Reshaping a minibinder against a fungal lectin domain

The target is a ricin B lectin domain-containing protein from Rhizoctonia solani. Its site is made mostly of loops, with a few strand residues alongside, and faces a helical minibinder of 63 residues.

Target sequence: MSTPSSGPYRISQPNDNLLTMQDNLVGSPISILTPTGNPEEQDWHLQNEGGSITLKNLKHNLYAGVEENNEPGAPVVGVAAPFKWKLKAAEPSKFLLYVDGADEPLYLDYSLLKAFPPRTALSPQPGTPWTLQRVE

Starting binder: SMTLKEKFIAAGKEAKEEEGLEITDEEIEKYADEFLEQIDDYGADGYSDEQLVDQFLIYLMLD

A model of the two together, with the target as the first chain:
């Protein structure tokens, strides 16, 4: 299964729930929202790094990443420096996005915090694969 | 027709039956009130009721 080519993507969970960066503040949570209001907040430049990718929000120019150690439950937030994600293919155009934790892989998933908008966090459970849909 | 709160509660009860959620009808109503407050605070005017119902169902399932 080939790694996605570099370029602009929407990154989604079922029912049009899109990975979203809602502001330009480092450390602000990355959320999961349906398409609304500010669609450019839901477009990501995927840069293929030859074994990993980075995800840079096209509106706010911050990366999806983790500020400190990769730990279970760590919030996924906007970061200023490139942050590398690994991919595990599940189906055509569907991938688990993960990082190496201390003892186990940790996956991009919904945070368990009951909040609106829903937030993202690292999870030791793989969860539902993300659909990477090329925008152009 | 139905208010947004009534739509949340109806959808939550349907999902409870279909998914077998371990949640009471009283909890569904409580979470609907909480969710309404959060979407009001967030400013969700650009969202359709259907979109907000989908988001409410996600909210119910977070634990």
């Amino acid at each position: 299964m080939s790694t996605p080519s570099s370029g602009p993507y929407r990154i989604s969970q079922p029912n049009d729930n899109l990975l979203t960066m809602q502001d330009n503040l480092v450390g602000s949570p990355i959320s999961i929202l349906t398409p609304t209001g500010n669609p450019e907040e839901q477009d990501w430049h995927l840069q293929n790094e030859g074994g990993s990718i980075t995800l840079k929000n096209l509106k706010h120019n911050l990366y999806a990443g983790v500020e400190e150690n990769n730990e279970p439950g760590a919030p996924v937030v906007g970061v200023a420096a490139p942050f590398k994600w690994k991919l595990k293919a599940a189906e055509p155009s569907k991938f688990l996005l993960y990082v190496d934790g201390a003892d186990e892989p940790l996956y991009l998933d919904y945070s368990l915090l009951k909040a609106f908008p829903p937030r993202t966090a690292l999870s030791p459970q793989p969860g539902t694969p993300w659909t990477l849909q090329r925008v152009e | 027709s139905m208010t947004l709160k009534e739509k949340f509660i109806a959808a939550g009860k349907e999902a409870k039956e279909e998914e077998g959620l371990e949640i009471t009808d009283e909890e569904i109503e409580k979470y609907a009130d909480e969710f309404l407050e959060q979407i009001d605070d967030y400013g969700a005017d650009g969202y359709s009721d259907e979109q907000l119902v989908d988001q409410f169902l996600i909210y119910l399932m977070l634990d």

Each step substitutes binder residues in the running best, which at first is the starting design. All structures are computational predictions, and all outcomes are calculated from the modelled interface rather than measured.

1. What happens with valine in place of Gln55 and serine in place of Ile58? In helix 3, Gln55 hydrogen-bonds to target Asn17 and rests against target Phe116, while Ile58 meets target Tyr110. The pair is predicted to impair binding, and the binder's placement becomes uncertain. Lost nonpolar contact with Tyr110 may contribute, but the two effects cannot be separated.

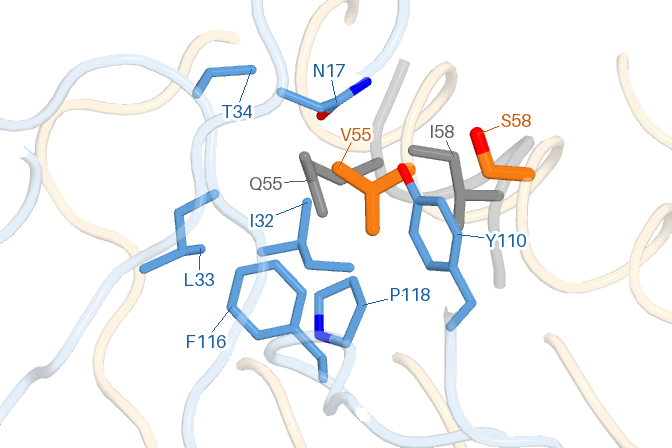
Valine in place of Gln55 and serine in place of Ile58, with old side chains gray, new ones orange, and target residues including Asn17, Tyr110 and Phe116 blue. Dashes in these pictures mark polar contacts in a single prediction; the description keeps to bonds found in a majority of the models.

2. How does lysine in place of Leu60 fare? This helix 3 leucine hydrogen-bonds through its backbone to target Lys114. Computed binding goes down, with no reliable bound arrangement. Lysine keeps the same backbone, so repulsion between two positive side chains is a plausible cause.

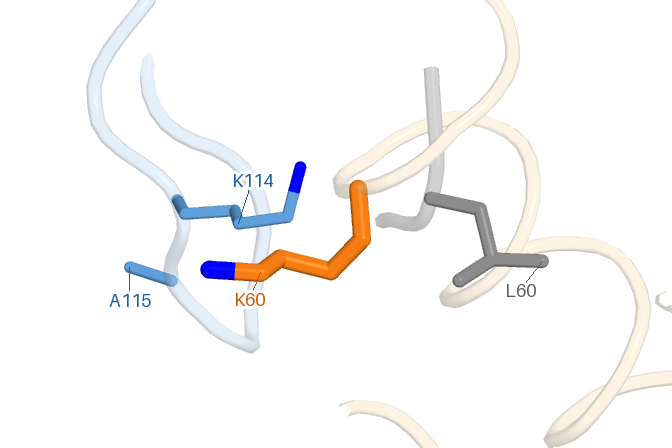
Lysine in place of Leu60, overlaid on the earlier design's pose beside target Lys114 and Ala115.

3. What about leucine in place of Ile39 with arginine in place of Gln55? Ile39, in helix 2, touches target Phe116, as does Gln55 alongside its bond to target Asn17. The variant is expected to be a weaker binder. Its contacts are unresolved; a long, charged arginine may suit the aromatic neighbor poorly, though either substitution could be responsible.

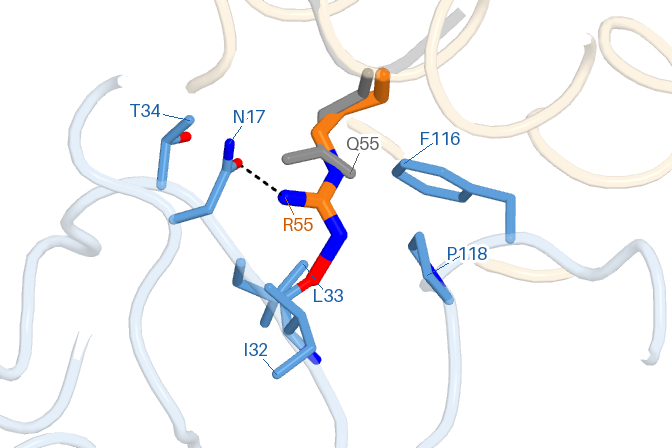
Arginine in place of Gln55, near target Asn17, Leu33 and Phe116.

4. What does serine in place of Gln55 do? It shortens the side chain that reaches target Asn17 and Phe116. Computed binding is about unchanged, and the running best keeps glutamine. The bound position is doubtful, but the result suggests that glutamine's particular contacts add little.

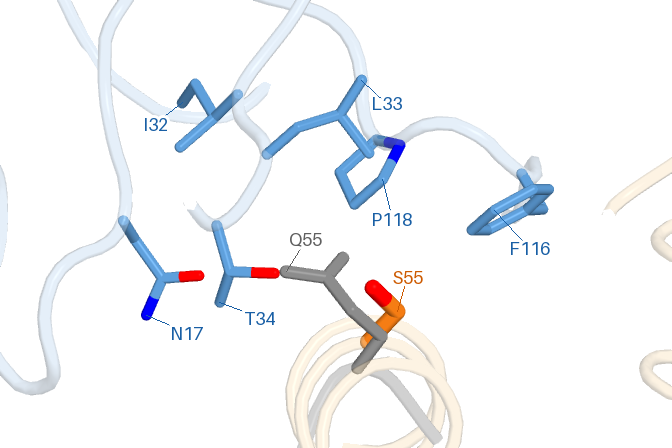
Serine in place of Gln55, with target Asn17, Thr34 and Phe116.

5. Does asparagine in place of Tyr47 matter? This loop tyrosine only grazes target Leu33, Thr34 and Thr36. The substitution is computed to be unfavorable and leaves the complex poorly defined. Such light contacts hardly explain the loss, although the ring may help support the binder's loop.

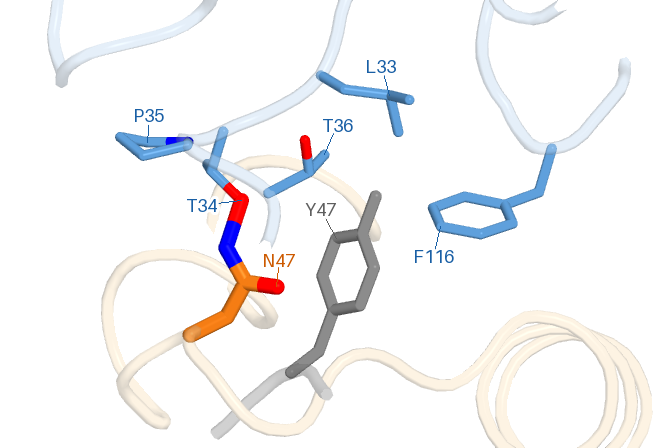
Asparagine in place of Tyr47, near target Leu33, Thr34 and Thr36.

6. What follows from threonine in place of Ala15? The alanine lies in helix 1 and makes no lasting contact with the target. The change is computed to be neutral and is not kept. Threonine also stays clear of the target, which probably explains the indifference.

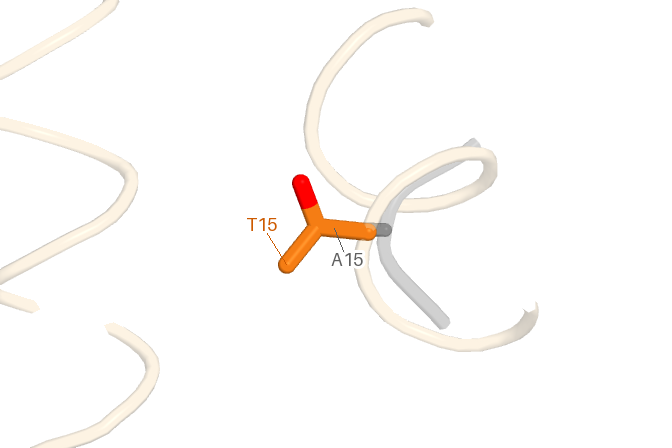
Threonine in place of Ala15, with no target residue close enough to draw.

7. How do phenylalanine in place of Ile39 and asparagine in place of Gly46 fare? Ile39 lies against target Phe116, while the loop glycine has no regular target partner. Computed binding goes down, and no dependable docking emerges. The larger ring may crowd Phe116, or the loop may need glycine's flexibility.

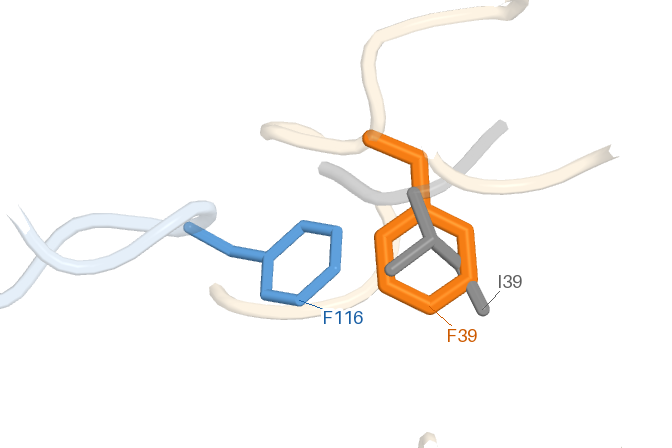
Phenylalanine in place of Ile39, beside target Phe116.

8. What comes of lysine in place of Gln55? A positive charge replaces the neutral amide that contacts target Asn17 and Phe116. This is predicted to impair binding, and the new contacts cannot be assigned. Since serine is tolerated and the arginine variant also loses ground, a long cationic side chain seems ill suited to this largely nonpolar patch.

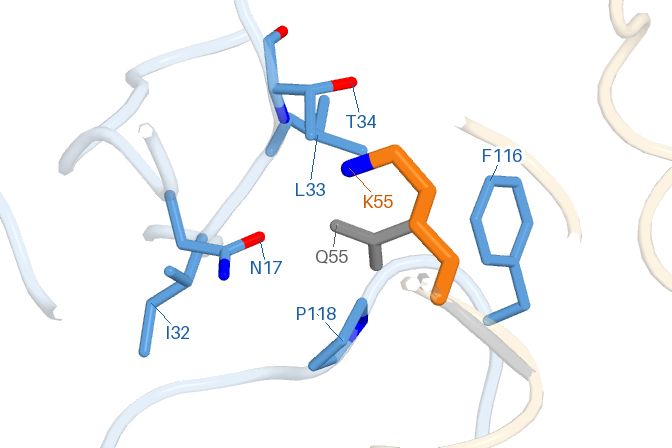
Lysine in place of Gln55, overlaid on the earlier design's pose near target Asn17, Leu33 and Phe116.

9. What is the effect of asparagine in place of Tyr59? This helix 3 tyrosine lies against target Lys114 and Ala115, and its backbone hydrogen-bonds to that lysine. The design is expected to be a weaker binder, with an unsettled position on the target. A short amide probably cannot replace the ring's broad packing surface.

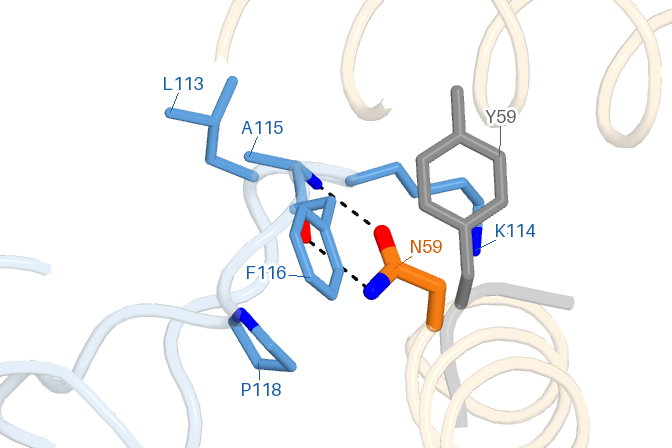
Asparagine in place of Tyr59, with target Lys114, Ala115 and Phe116.

10. What does glutamate in place of Gln51 do? From helix 3, the glutamine just brushes target Thr34 and Pro35. Computed binding goes up, and Glu51 joins the running best. The glutamate has no persistent target contact in this model, so the contacts do not explain the gain; a longer-range effect of its negative charge is one possibility.

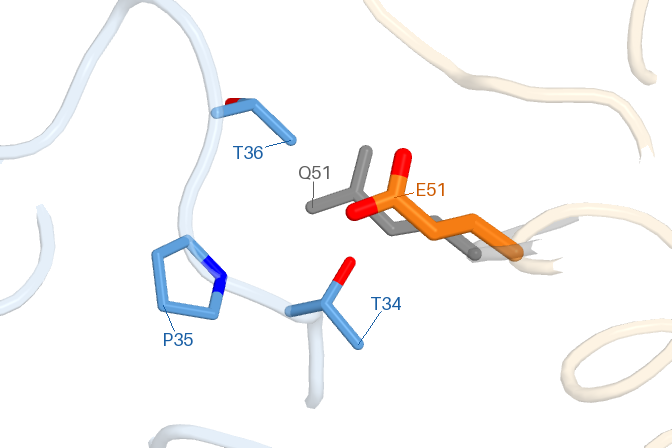
Glutamate in place of Gln51, near target Thr34, Pro35 and Thr36.

11. How does arginine in place of Tyr31 fare? The tyrosine, in helix 2, leans on target Lys114. The substitution is computed to be strongly unfavorable, and the binder can no longer be placed with assurance. An aromatic ring can cradle the hydrocarbon stem of lysine, whereas arginine likely brings a repelling charge.

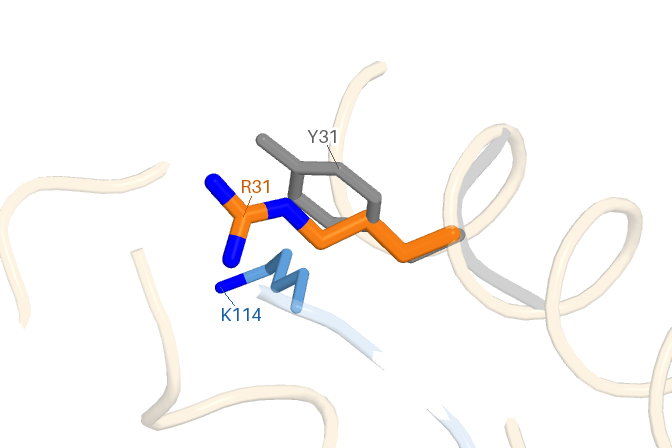
Arginine in place of Tyr31, overlaid on the earlier design's pose beside target Lys114.

12. What happens with phenylalanine in place of Gln55? Glutamine supplies a hydrogen bond to target Asn17 and contact with target Phe116. The substitution is predicted to improve binding and is carried forward. The hydrogen bond disappears, but the ring nestles among target Leu33, Thr34, Phe116 and Pro118. Covering this patch appears to be worth more than the polar bond. Serine and valine are presumably too small to do so, and lysine and arginine costly to bury.

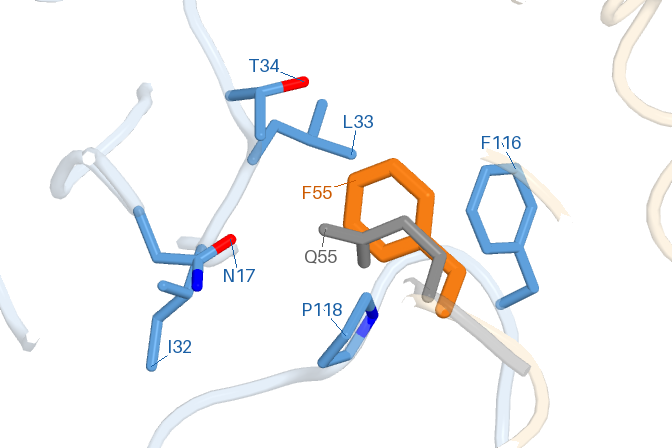
Phenylalanine in place of Gln55, among target Asn17, Leu33, Thr34, Phe116 and Pro118.

13. What about tryptophan in place of Phe35? This helix 2 ring sits against target Phe116. Computed binding goes down sharply, leaving no trustworthy model of the complex. Both side chains are aromatic, so the likely difficulty is fitting the bulkier indole into the space beside Phe116.

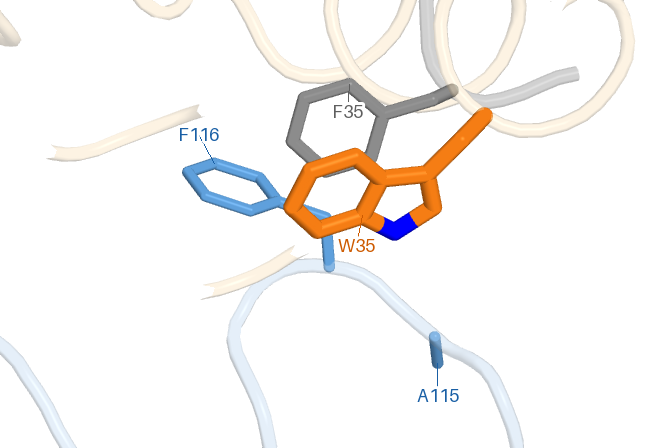
Tryptophan in place of Phe35, next to target Ala115 and Phe116.

14. What do glutamine in place of Tyr42 and methionine in place of Asp63 do together? Tyr42, in helix 2, hydrogen-bonds to target Gln22 and presses against target Gln22, Phe116 and Pro117; the terminal Asp63 skims target Leu112. The variant is expected to be a much weaker binder. Gln42 retains only the Phe116 contact, while Met63 touches Leu112 as lightly as aspartate does. The lost tyrosine contacts offer a plausible explanation, though neither substitution is tested alone.

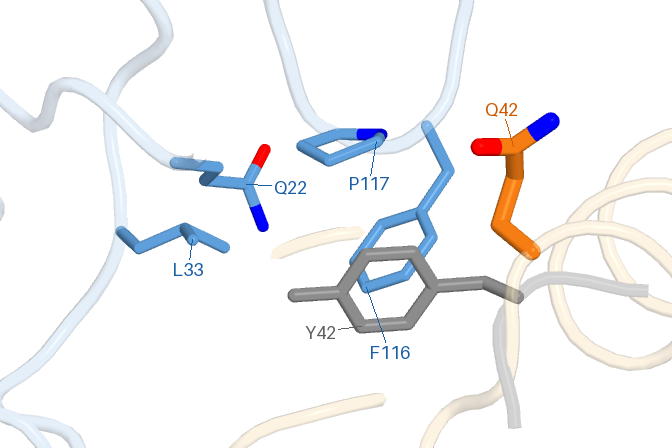
Glutamine in place of Tyr42, with target Gln22, Phe116 and Pro117.

15. How do leucine in place of Ile39 and phenylalanine in place of Tyr47 fare? Ile39 contacts target Phe116, and Tyr47 now sits at the fringe of target Leu33, Thr34, Thr36 and Phe116. The pair is predicted to improve binding greatly, and both enter the running best. Leu39 keeps the Phe116 contact, Phe47 settles against Leu33 and Phe116, and binder Ala44 now meets Phe116 too. Dropping the hydroxyl while keeping the ring that asparagine lacks may allow a snugger nonpolar cluster. The credit belongs to the pair, since Leu39 otherwise appears only with Arg55.

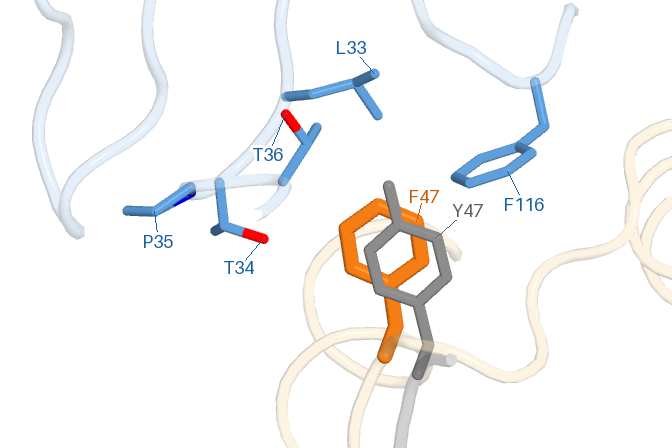
Phenylalanine in place of Tyr47, near target Leu33, Thr34 and Phe116.

16. What comes of phenylalanine in place of Tyr31 with asparagine in place of Asp54? Tyr31 rests on target Lys114, while Asp54, in helix 3, has no consistent target partner. Computed binding stays about level, and neither substitution is kept. Phe31 still meets Lys114 and Asn54 remains unengaged, suggesting that a plain ring suffices in this combination.

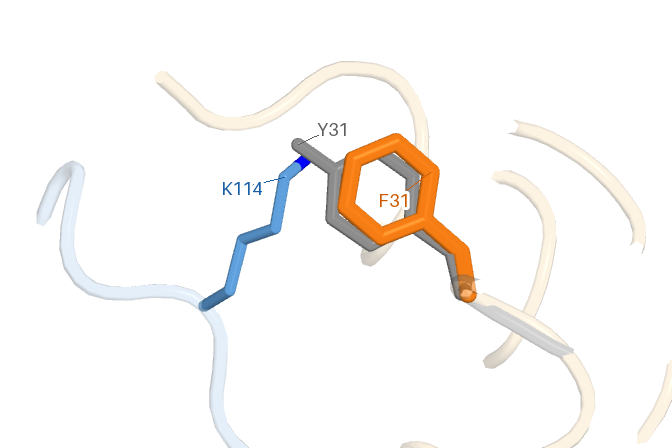
Phenylalanine in place of Tyr31, beside target Lys114.

17. What does phenylalanine in place of Tyr31 do alone? The ring against target Lys114 loses its hydroxyl, while binder Asp54 stays. The substitution is computed to be strongly unfavorable, and the binding geometry is uncertain. Comparison with step 16 suggests that Asn54 offsets the loss, but the contacts do not show how, so the hydroxyl cannot be assumed dispensable.

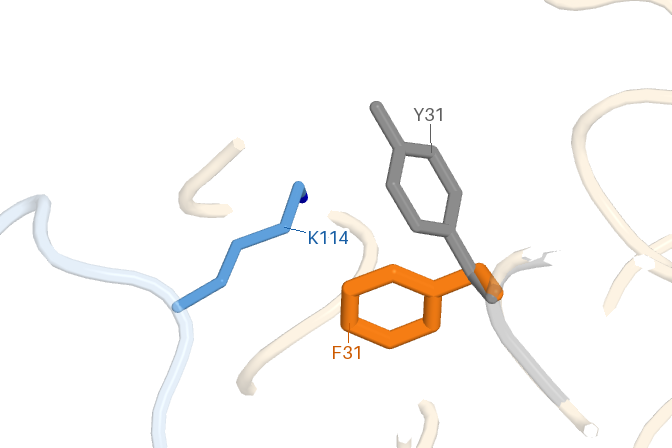
Phenylalanine in place of Tyr31, overlaid on the earlier design's pose next to target Lys114.

The best design overall comes from step 15 and carries Leu39, Phe47, Glu51 and Phe55. It is expected to be a much stronger binder than the starting design, and its interface is predicted with confidence.

Final binder: SMTLKEKFIAAGKEAKEEEGLEITDEEIEKYADEFLEQLDDYGADGFSDEELVDFFLIYLMLD

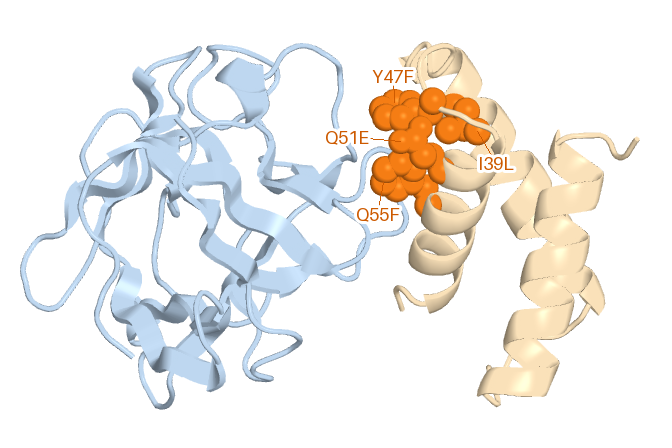
The whole final complex, with the target pale blue, the binder pale orange, and side chains that differ from the start as orange spheres.

The predictions favor a close nonpolar enclosure around target Phe116, built from binder Phe35, Leu39, Tyr42, Ala44, Phe47 and Phe55. Phenylalanines at binder positions 47 and 55 extend it over target Leu33, with Phe55 also reaching target Pro118. Hydrogen bonds line the edge: binder Gln38 to the backbone of target Phe116, binder Tyr42 to target Gln22 and, in the final model, binder Glu51 to target Thr34.

The second anchor is target Lys114. The models favor tyrosines at binder positions 31 and 59 against it, with hydrogen bonds from the backbones of binder Tyr59, Leu60 and Leu62. Aliphatic side chains complete this side, binder Ile58 meeting target Tyr110 and binder Leu62 meeting target Leu112, Leu113 and Lys114.

On the binder, the predictions argue against positive charge at positions 31, 55 and 60, against trading the rings at 47 and 59 for a small amide, and against tryptophan at 35 or removing the Tyr31 hydroxyl alone. Glutamine at 42, phenylalanine at 39 and serine at 58 also look unpromising, though each is seen only alongside another substitution.